Q: A phenylalanine sits on a helix at this site, with small hydrophobic residues and several aspartates nearby. It belongs to a FAS1 domain-containing protein, the target of an 80-residue minibinder.

Target: MNANRRTVLRGVGAGTATLLGGVGAAAAKPPSQGDTIVDVAVAADGFDVLVAAVQEVGLVDTLSGNRQLTVFAPTDEAFDAAGITADNVGDVDDEFLTDVLTYHVVPGRRKANSIVNADSVPTLNGATVDVDGTVLNDGQAEIVETNLEASNGVIHVIDGVLLP

Starting binder: QEKRRRRRRIIRRILRKIRRHGRFMFYRFQVAVIFFMHMKPGASPEELKKQMKKIMQNMRDEFNQFIEELKKDIEELEEQ

Predicted starting complex, target first:
């Protein structure tokens, strides 16, 4: 069992500084140069599967553009729980993987306060993600780290893979 | 009675943990199966077997961890 994923969930819900101590005001700078969402995901440890998936289906340009986006980013451990690793993500059907990845992308720069106070958020997939605080889709995933700033948006780290 | 109230509180705590854990395990397994069902037709049989073994091992590990967490609550209940 990946007990660390459960422990991280308790940490996020019970006392994660990124959710409760996050000060979103400092993140208002408009992007003109700097690291895009893809650059931030590449530079951070623990998102190798996400980056490989985005590259596999050709979404790098979408996530590197000048439009503001918000990404729910599953960790490598979250993908591993679903049986998906960097070694086999290329074996996933491309149309399905595209649908999954675009379901993790929300239009606009939605910081933690905007997300956790919503009842649902729209996605580029066209479906919505239900929200109850940090819990997404009634427990399908939980936000474990918030407000990773990029030039073209914000990343929120989640401990599961979202499916519509 | 205070004894009865304390036991009910512990039982409610255990039931909440079972519901929460059951929901997490259900969704984790569901997501894993759906990915498995959407692997490309040319995927290697060895890779598919490895993926299924991984899914089953993840389920087993999560269940064992949950059982260990419950043992503490059950010991508290038995002491009441």
């Amino acid at each position: 069992m990946n007990a660390n994923r459960r422990t991280v969930l308790r940490g996020v819900g019970a006392g994660t500084a990124t959710l409760l101590g996050g000060v979103g005001a400092a993140a208002a700078k408009p992007p003109s140069q700097g690291d895009t969402i893809v650059d931030v995901a590449v530079a951070a440890d623990g998102f190798d599967v996400l980056v490989a998936a985005v590259q596999e289906v050709g979404l790098v340009d979408t996530l590197s553009g000048n439009r503001q986006l918000t990404v729910f980013a599953p960790t490598d451990e979250a993908f591993d729980a679903a049986g998906i690793t960097a070694d086999n993500v290329g074996d996933v059907d491309d149309e399905f993987l595209t649908d999954v990845l675009t379901y993790h992308v929300v239009p606009g720069r939605r910081k933690a306060n905007s997300i956790v106070n919503a009842d649902s958020v729209p996605t580029l997939n066209g479906a919505t993600v239900d929200v109850d605080g940090t819990v997404l889709n009634d427990g399908q995933a939980e936000i474990v780290e918030t407000n990773l700033e990029a030039s073209n948006g914000v990343i929120h780290v989640i401990d599961g893979v979202l499916l519509p | 009675q205070e004894k009865r109230r304390r036991r009910r509180r512990i039982i409610r705590r255990i039931l909440r943990k079972i519901r929460r854990h059951g929901r997490f395990m259900f969704y984790r397994f569901q997501v894993a199966v759906i990915f498995f069902m959407h692997m490309k037709p040319g995927a290697s049989p060895e890779e598919l077997k490895k993926q299924m073994k991984k899914i089953m091992q993840n389920m087993r590990d999560e269940f064992n961890q949950f059982i260990e967490e419950l043992k503490k609550d059950i010991e508290e209940l038995e002491e009441q």

How do the two meet?

A: Binder helix 1 lies against that phenylalanine, the target's F96, while a loop and helix 2 reach neighboring residues. All structures and binding effects here are computed predictions, not measurements. Substituted positions are the binder's; their contact partners are the target's.

Q: The first mutant has A32->V, N58->H and E69->P. A32 touches A82, N58 hydrogen-bonds to the D80 backbone, and E69 has no partner. What happens?

A: Predicted affinity falls. V32 keeps A82, and H58 bonds to D80 and touches A81. Proline disrupting helix 2 is a plausible cause.

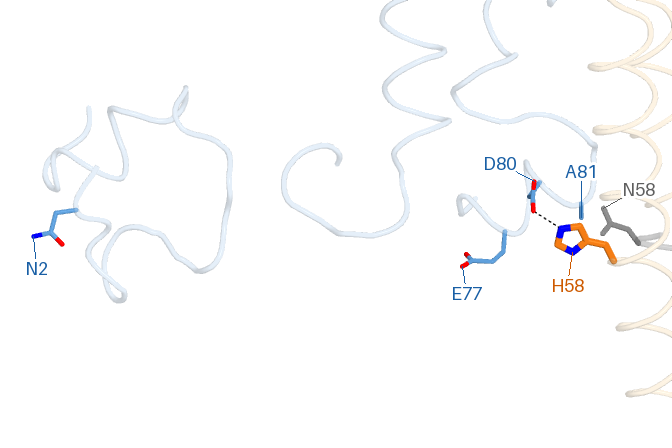
N58->H near target D80 and A81, with the old side chain gray, the new orange and target residues blue. The close-ups each come from a single predicted structure, whose polar contacts are dashed; a bond that most other predictions lack is treated as absent in the text.

Q: What about F24->Y, F63->V and E69->K? Only F24, on helix 1, reaches the target, grazing G139.

A: They are predicted to be neutral. Y24 merely brushes D159, and the others stay clear.

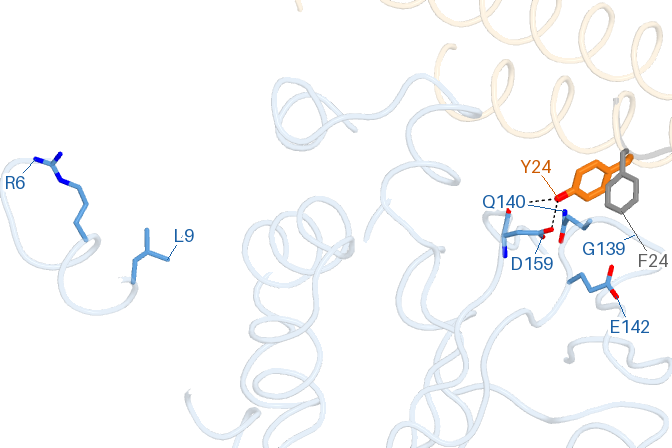
F24->Y near target G139 and D159.

Q: And H21->F, M39->Q and E47->K? M39, in the loop, rests on D91 and V92; the others lack steady contacts.

A: The mutant is predicted to be harmless. Q39 loosens its hold, while K47 forms a salt bridge with D91, perhaps compensating.

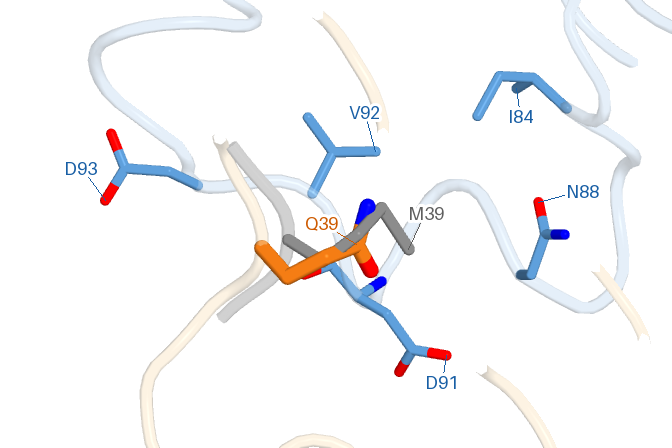
M39->Q near target D91, V92 and D93.

Q: Next come F24->Y, K40->M and Q65->W. F24 grazes G139 and Q65 is free, but loop residue K40 pairs with target E56 and D94 and hydrogen-bonds to the G90 and D91 backbone.

A: Predicted affinity holds level. M40 loses all steady contact, though binder M39 gains N88. The lysine seems dispensable despite its many partners.

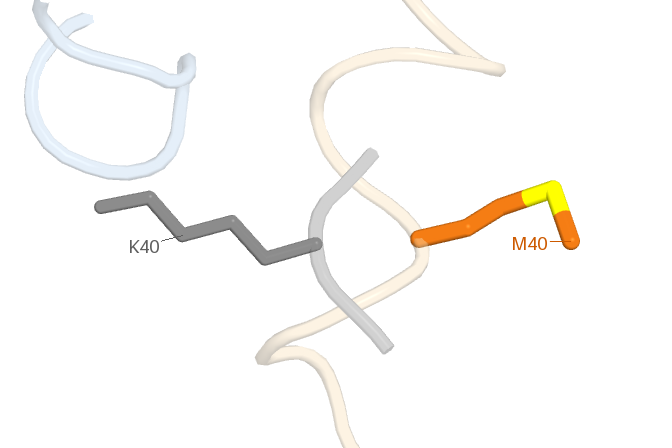
K40->M, with the old binder laid onto the new pose.

Q: What of F35->Y, E47->Q and Q51->L? F35, on helix 1, nestles among A82, I84, V92, F96, V100 and V161. Q51 touches G83, and E47 nothing.

A: They are predicted to impair binding. L51 keeps G83, but Y35 loses A82 and V100. Its hydroxyl probably suits this oily pocket poorly.

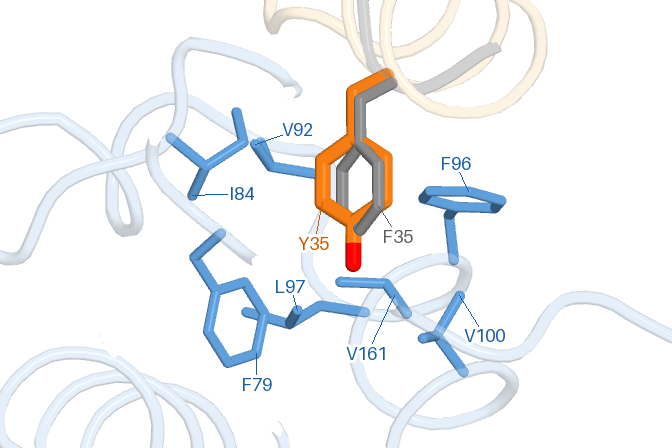
F35->Y among target I84, V92, F96, V100 and V161.

Q: Take R28->N, K40->D and D61->L. R28, on helix 1, touches A81 and bonds to the D159 backbone, K40 grips the stretch from G90 to D94, and D61 is free.

A: This is predicted to be deleterious. N28 loses D159, and D40 sits near the like-charged D93. Since methionine appears tolerated at 40, repulsion or the missing R28 is likelier to matter than the missing lysine.

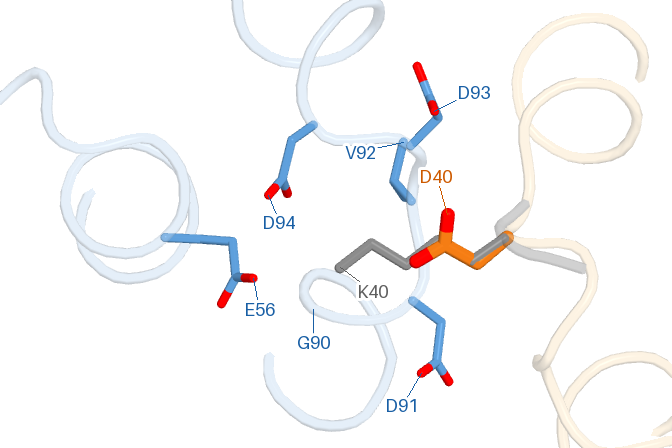
K40->D near target D91, D93 and D94.

Q: How about I34->E, H38->Q and Q65->D? On helix 1, I34 touches F96 and L163, while H38 touches F96 and bonds to D93. Q65 is free.

A: They are predicted to be harmless. E34 and Q38 keep those contacts. The D93 bond joins two backbones, so it needs no particular side chain.

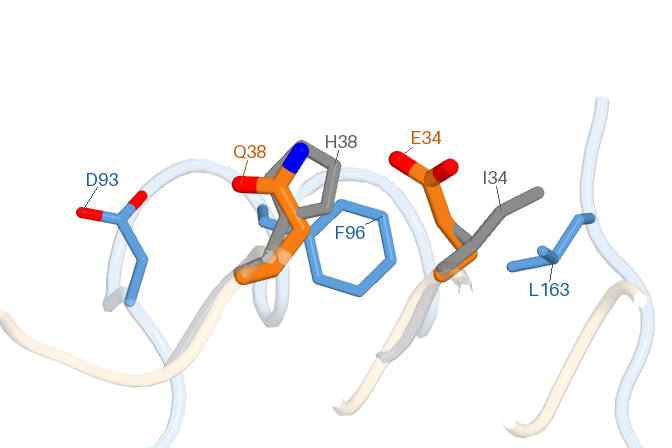
H38->Q and I34->E near target D93, F96 and L163.

Q: And H38->F, Q51->M and N58->H, where the old residues meet D93 and F96, G83, and D80 respectively?

A: Predicted binding barely moves. F38 adds packing on D93, M51 keeps G83, and H58 meets D80 and A81, with no evident net gain.

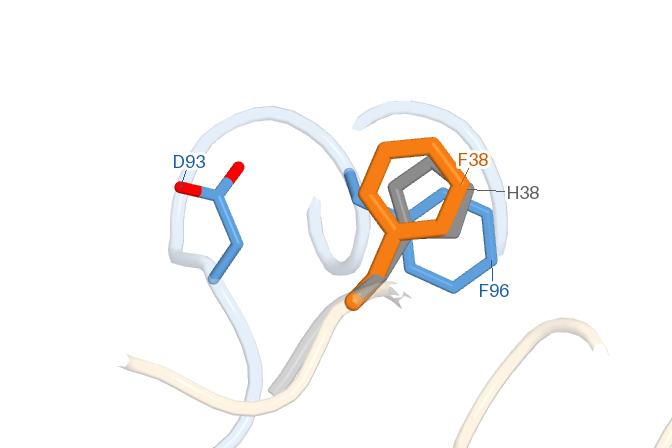
H38->F near target D93 and F96.

Q: What about H38->M, again beside D93 and F96, with D61->Y and E69->W away from the interface?

A: The mutant is predicted to be neutral. M38 keeps both partners, reinforcing the impression that this position is permissive.

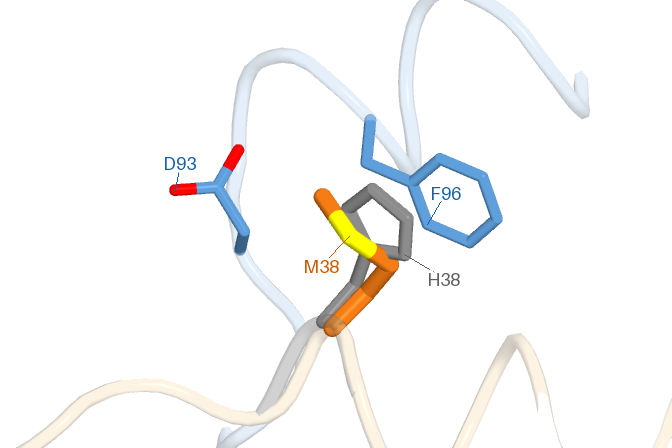
H38->M near target D93 and F96.

Q: Now R28->M, I34->L and K54->G. R28 meets A81 and D159, I34 meets F96 and L163, and K54, on helix 2, forms a salt bridge with D80.

A: Predicted affinity falls sharply, and no reliable bound arrangement emerges, so contacts cannot explain it. Removing positive charges facing an acidic surface may contribute, as may glycine loosening the helix.

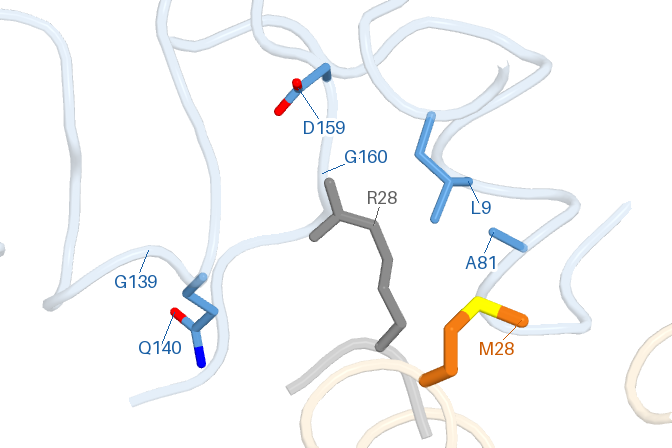
R28->M near target A81 and D159.

Q: What of K54->R, at that D80 salt bridge, with the noncontacting Q65->D?

A: The pair is predicted to boost binding and becomes the current lead. R54 keeps the bridge and also lies against D80 and T85. Arginine's broad, flat tip is the likely reason, since D65 touches nothing.

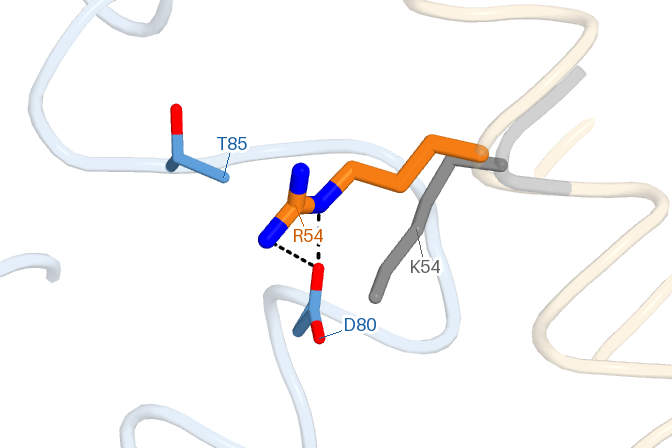
K54->R near target D80 and T85.

Q: On that lead, what do I34->R, M39->L and E69->D do? I34 touches F96 and L163, M39 touches D91 and V92, and E69 is free.

A: They are predicted to diminish binding. R34 keeps only L163, L39 retains its partners, and binder F35 loses V100. Branched leucine may disturb the pocket's edge, though the evidence is indirect.

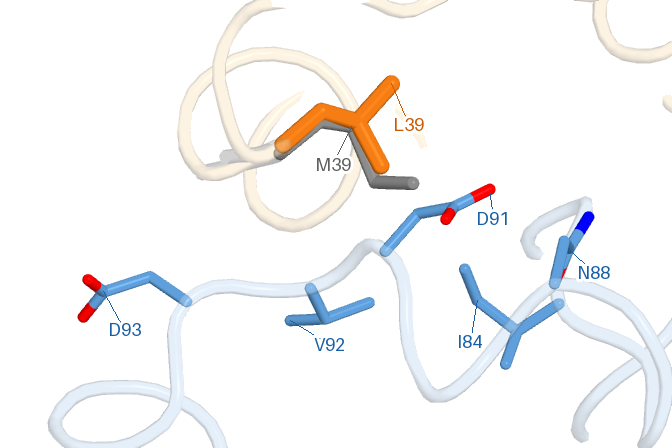
M39->L near target D91 and V92.

Q: And R20->G, Q51->F and I55->K? In the current lead, R20 on helix 1 pairs with E142, while Q51 and I55 on helix 2 touch G83.

A: This mutant is predicted to be harmful. K55 bonds to the A81 backbone, but G20 and F51 have no steady partners, and binder Y27 and K40 lose hydrogen bonds. The scattered losses suggest a shifted fit.

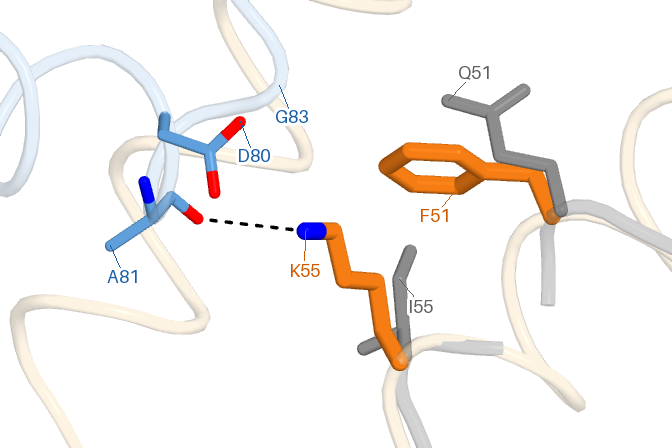
I55->K and Q51->F near target A81 and G83, with the old binder laid onto the new pose.

Q: What about I34->L, R54->I and N58->V? I34 touches F96 and L163, R54 holds D80 and T85, and N58 bonds to D80 and touches A81.

A: Predicted affinity drops. L34 loses F96, I54 reaches only G83, and V58 packs without a hydrogen bond. Target D80 probably needs the polar partners it loses.

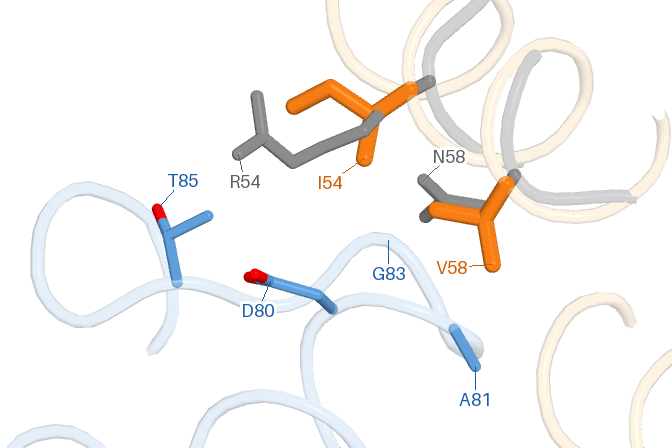
R54->I and N58->V near target D80, A81, G83 and T85.

Q: Then I34->R, N58->H and E69->D? As before, I34 meets F96 and L163, N58 meets D80 and A81, and E69 is free.

A: They are predicted to be beneficial, and all carry forward. R34 touches L163 and bonds to the P164 backbone, while H58 bonds to D80. The earlier mutant with R34 and D69 has L39 and lacks H58, so those differences appear decisive. H58 brings no predicted gain in earlier combinations, so context probably matters.

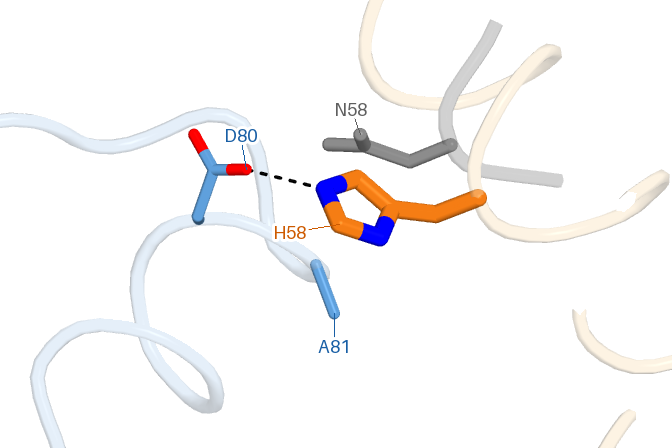
N58->H near target D80 and A81.

Q: What of F24->M, Y27->L and I55->V? On helix 1, F24 now lies on V135, D138 and G139, and Y27 on D138 and Q140. I55 touches G83.

A: The mutant is predicted to improve binding and becomes the current lead. M24 only grazes G139, L27 keeps its partners, V55 meets A82, and binder R23 forms a salt bridge with D138. Smaller side chains may let the helix settle against this target loop.

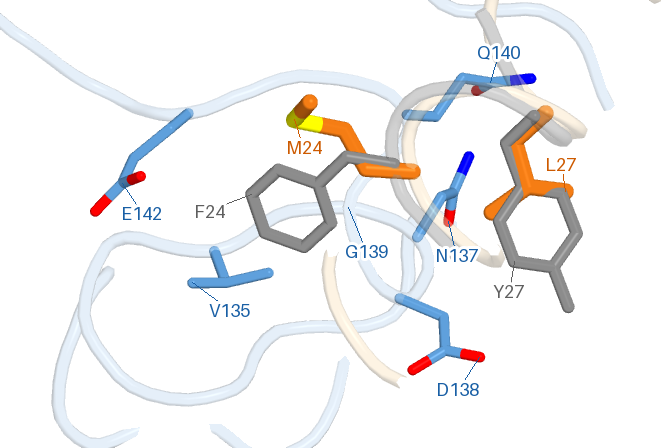
Y27->L and F24->M near target V135, D138, G139 and Q140.

Q: And F35->Y with M39->H? F35 fills the pocket by F96, and M39 touches D91 and V92.

A: They are predicted to be deleterious. Y35 again loses V100, and H39 loses V92. Added polarity probably suits neither hydrophobic contact.

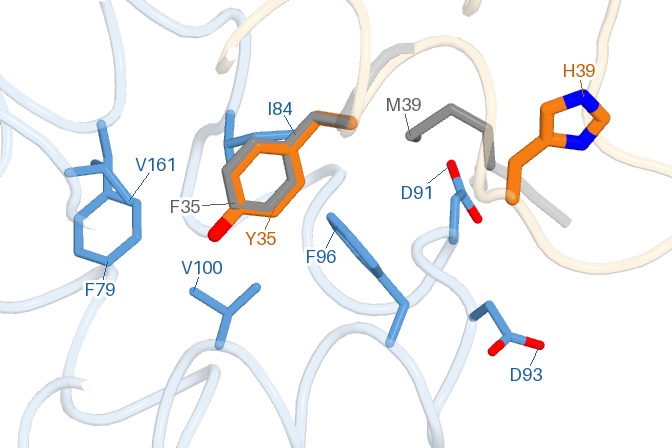
F35->Y and M39->H near target D91, F96 and V100.

Q: What about R23->E, V31->A and F35->W, all on helix 1? R23 pairs with D138, V31 touches Q140, V161 and L163, and F35 occupies the pocket.

A: They are predicted to impair binding severely. E23 loses D138, A31 only skims L163, and binder L27 loses its contacts. W35 adds F79, L97 and L163 but loses A82. Charge reversal, lost packing and an oversized ring could each contribute.

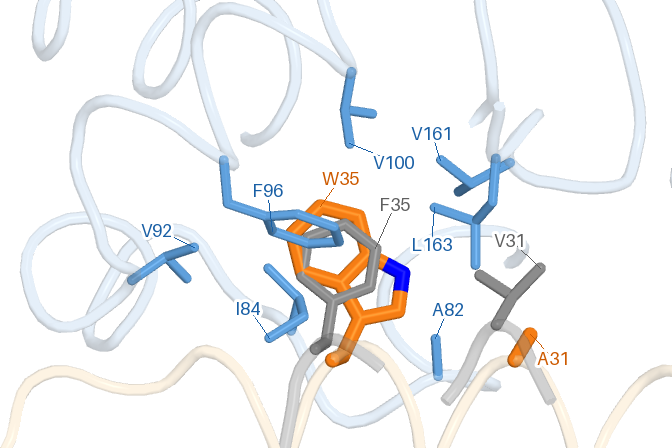
F35->W and V31->A near target F96, V161 and L163.

Q: Which design comes out best?

A: The one carrying F24->M, Y27->L, I34->R, K54->R, I55->V, N58->H, Q65->D and E69->D. Its predicted binding is far better than the start's, with a confidently modelled interface.

Final binder: QEKRRRRRRIIRRILRKIRRHGRMMFLRFQVAVRFFMHMKPGASPEELKKQMKRVMQHMRDEFNDFIEDLKKDIEELEEQ

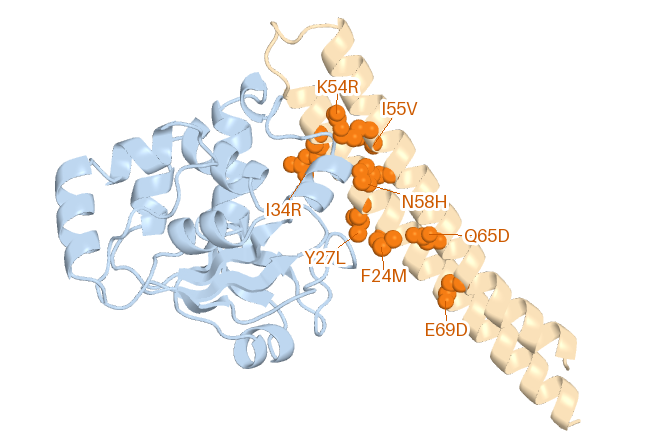
The final complex, target pale blue and binder pale orange, with side chains that differ from the start as orange spheres.

Q: What does this target want from a binder?

A: The predictions favor a hydrophobic center with positive charges around it. Binder F35 fills the pocket by target F96, supported by V31 and M39. Binder R23, R28 and R54 pair with target D138, D159 and D80, and H58 adds a hydrogen bond to D80. Nonaromatic, hydrophobic side chains suit binder positions 24, 27 and 55, while 38 accepts varied ones.

The predictions disfavor tyrosine or tryptophan at 35, acidic residues at 23 or 40, loss of the positive charge at 28 or 54, and proline or glycine within the helices. Because the substitutions come in groups, these preferences remain inferences.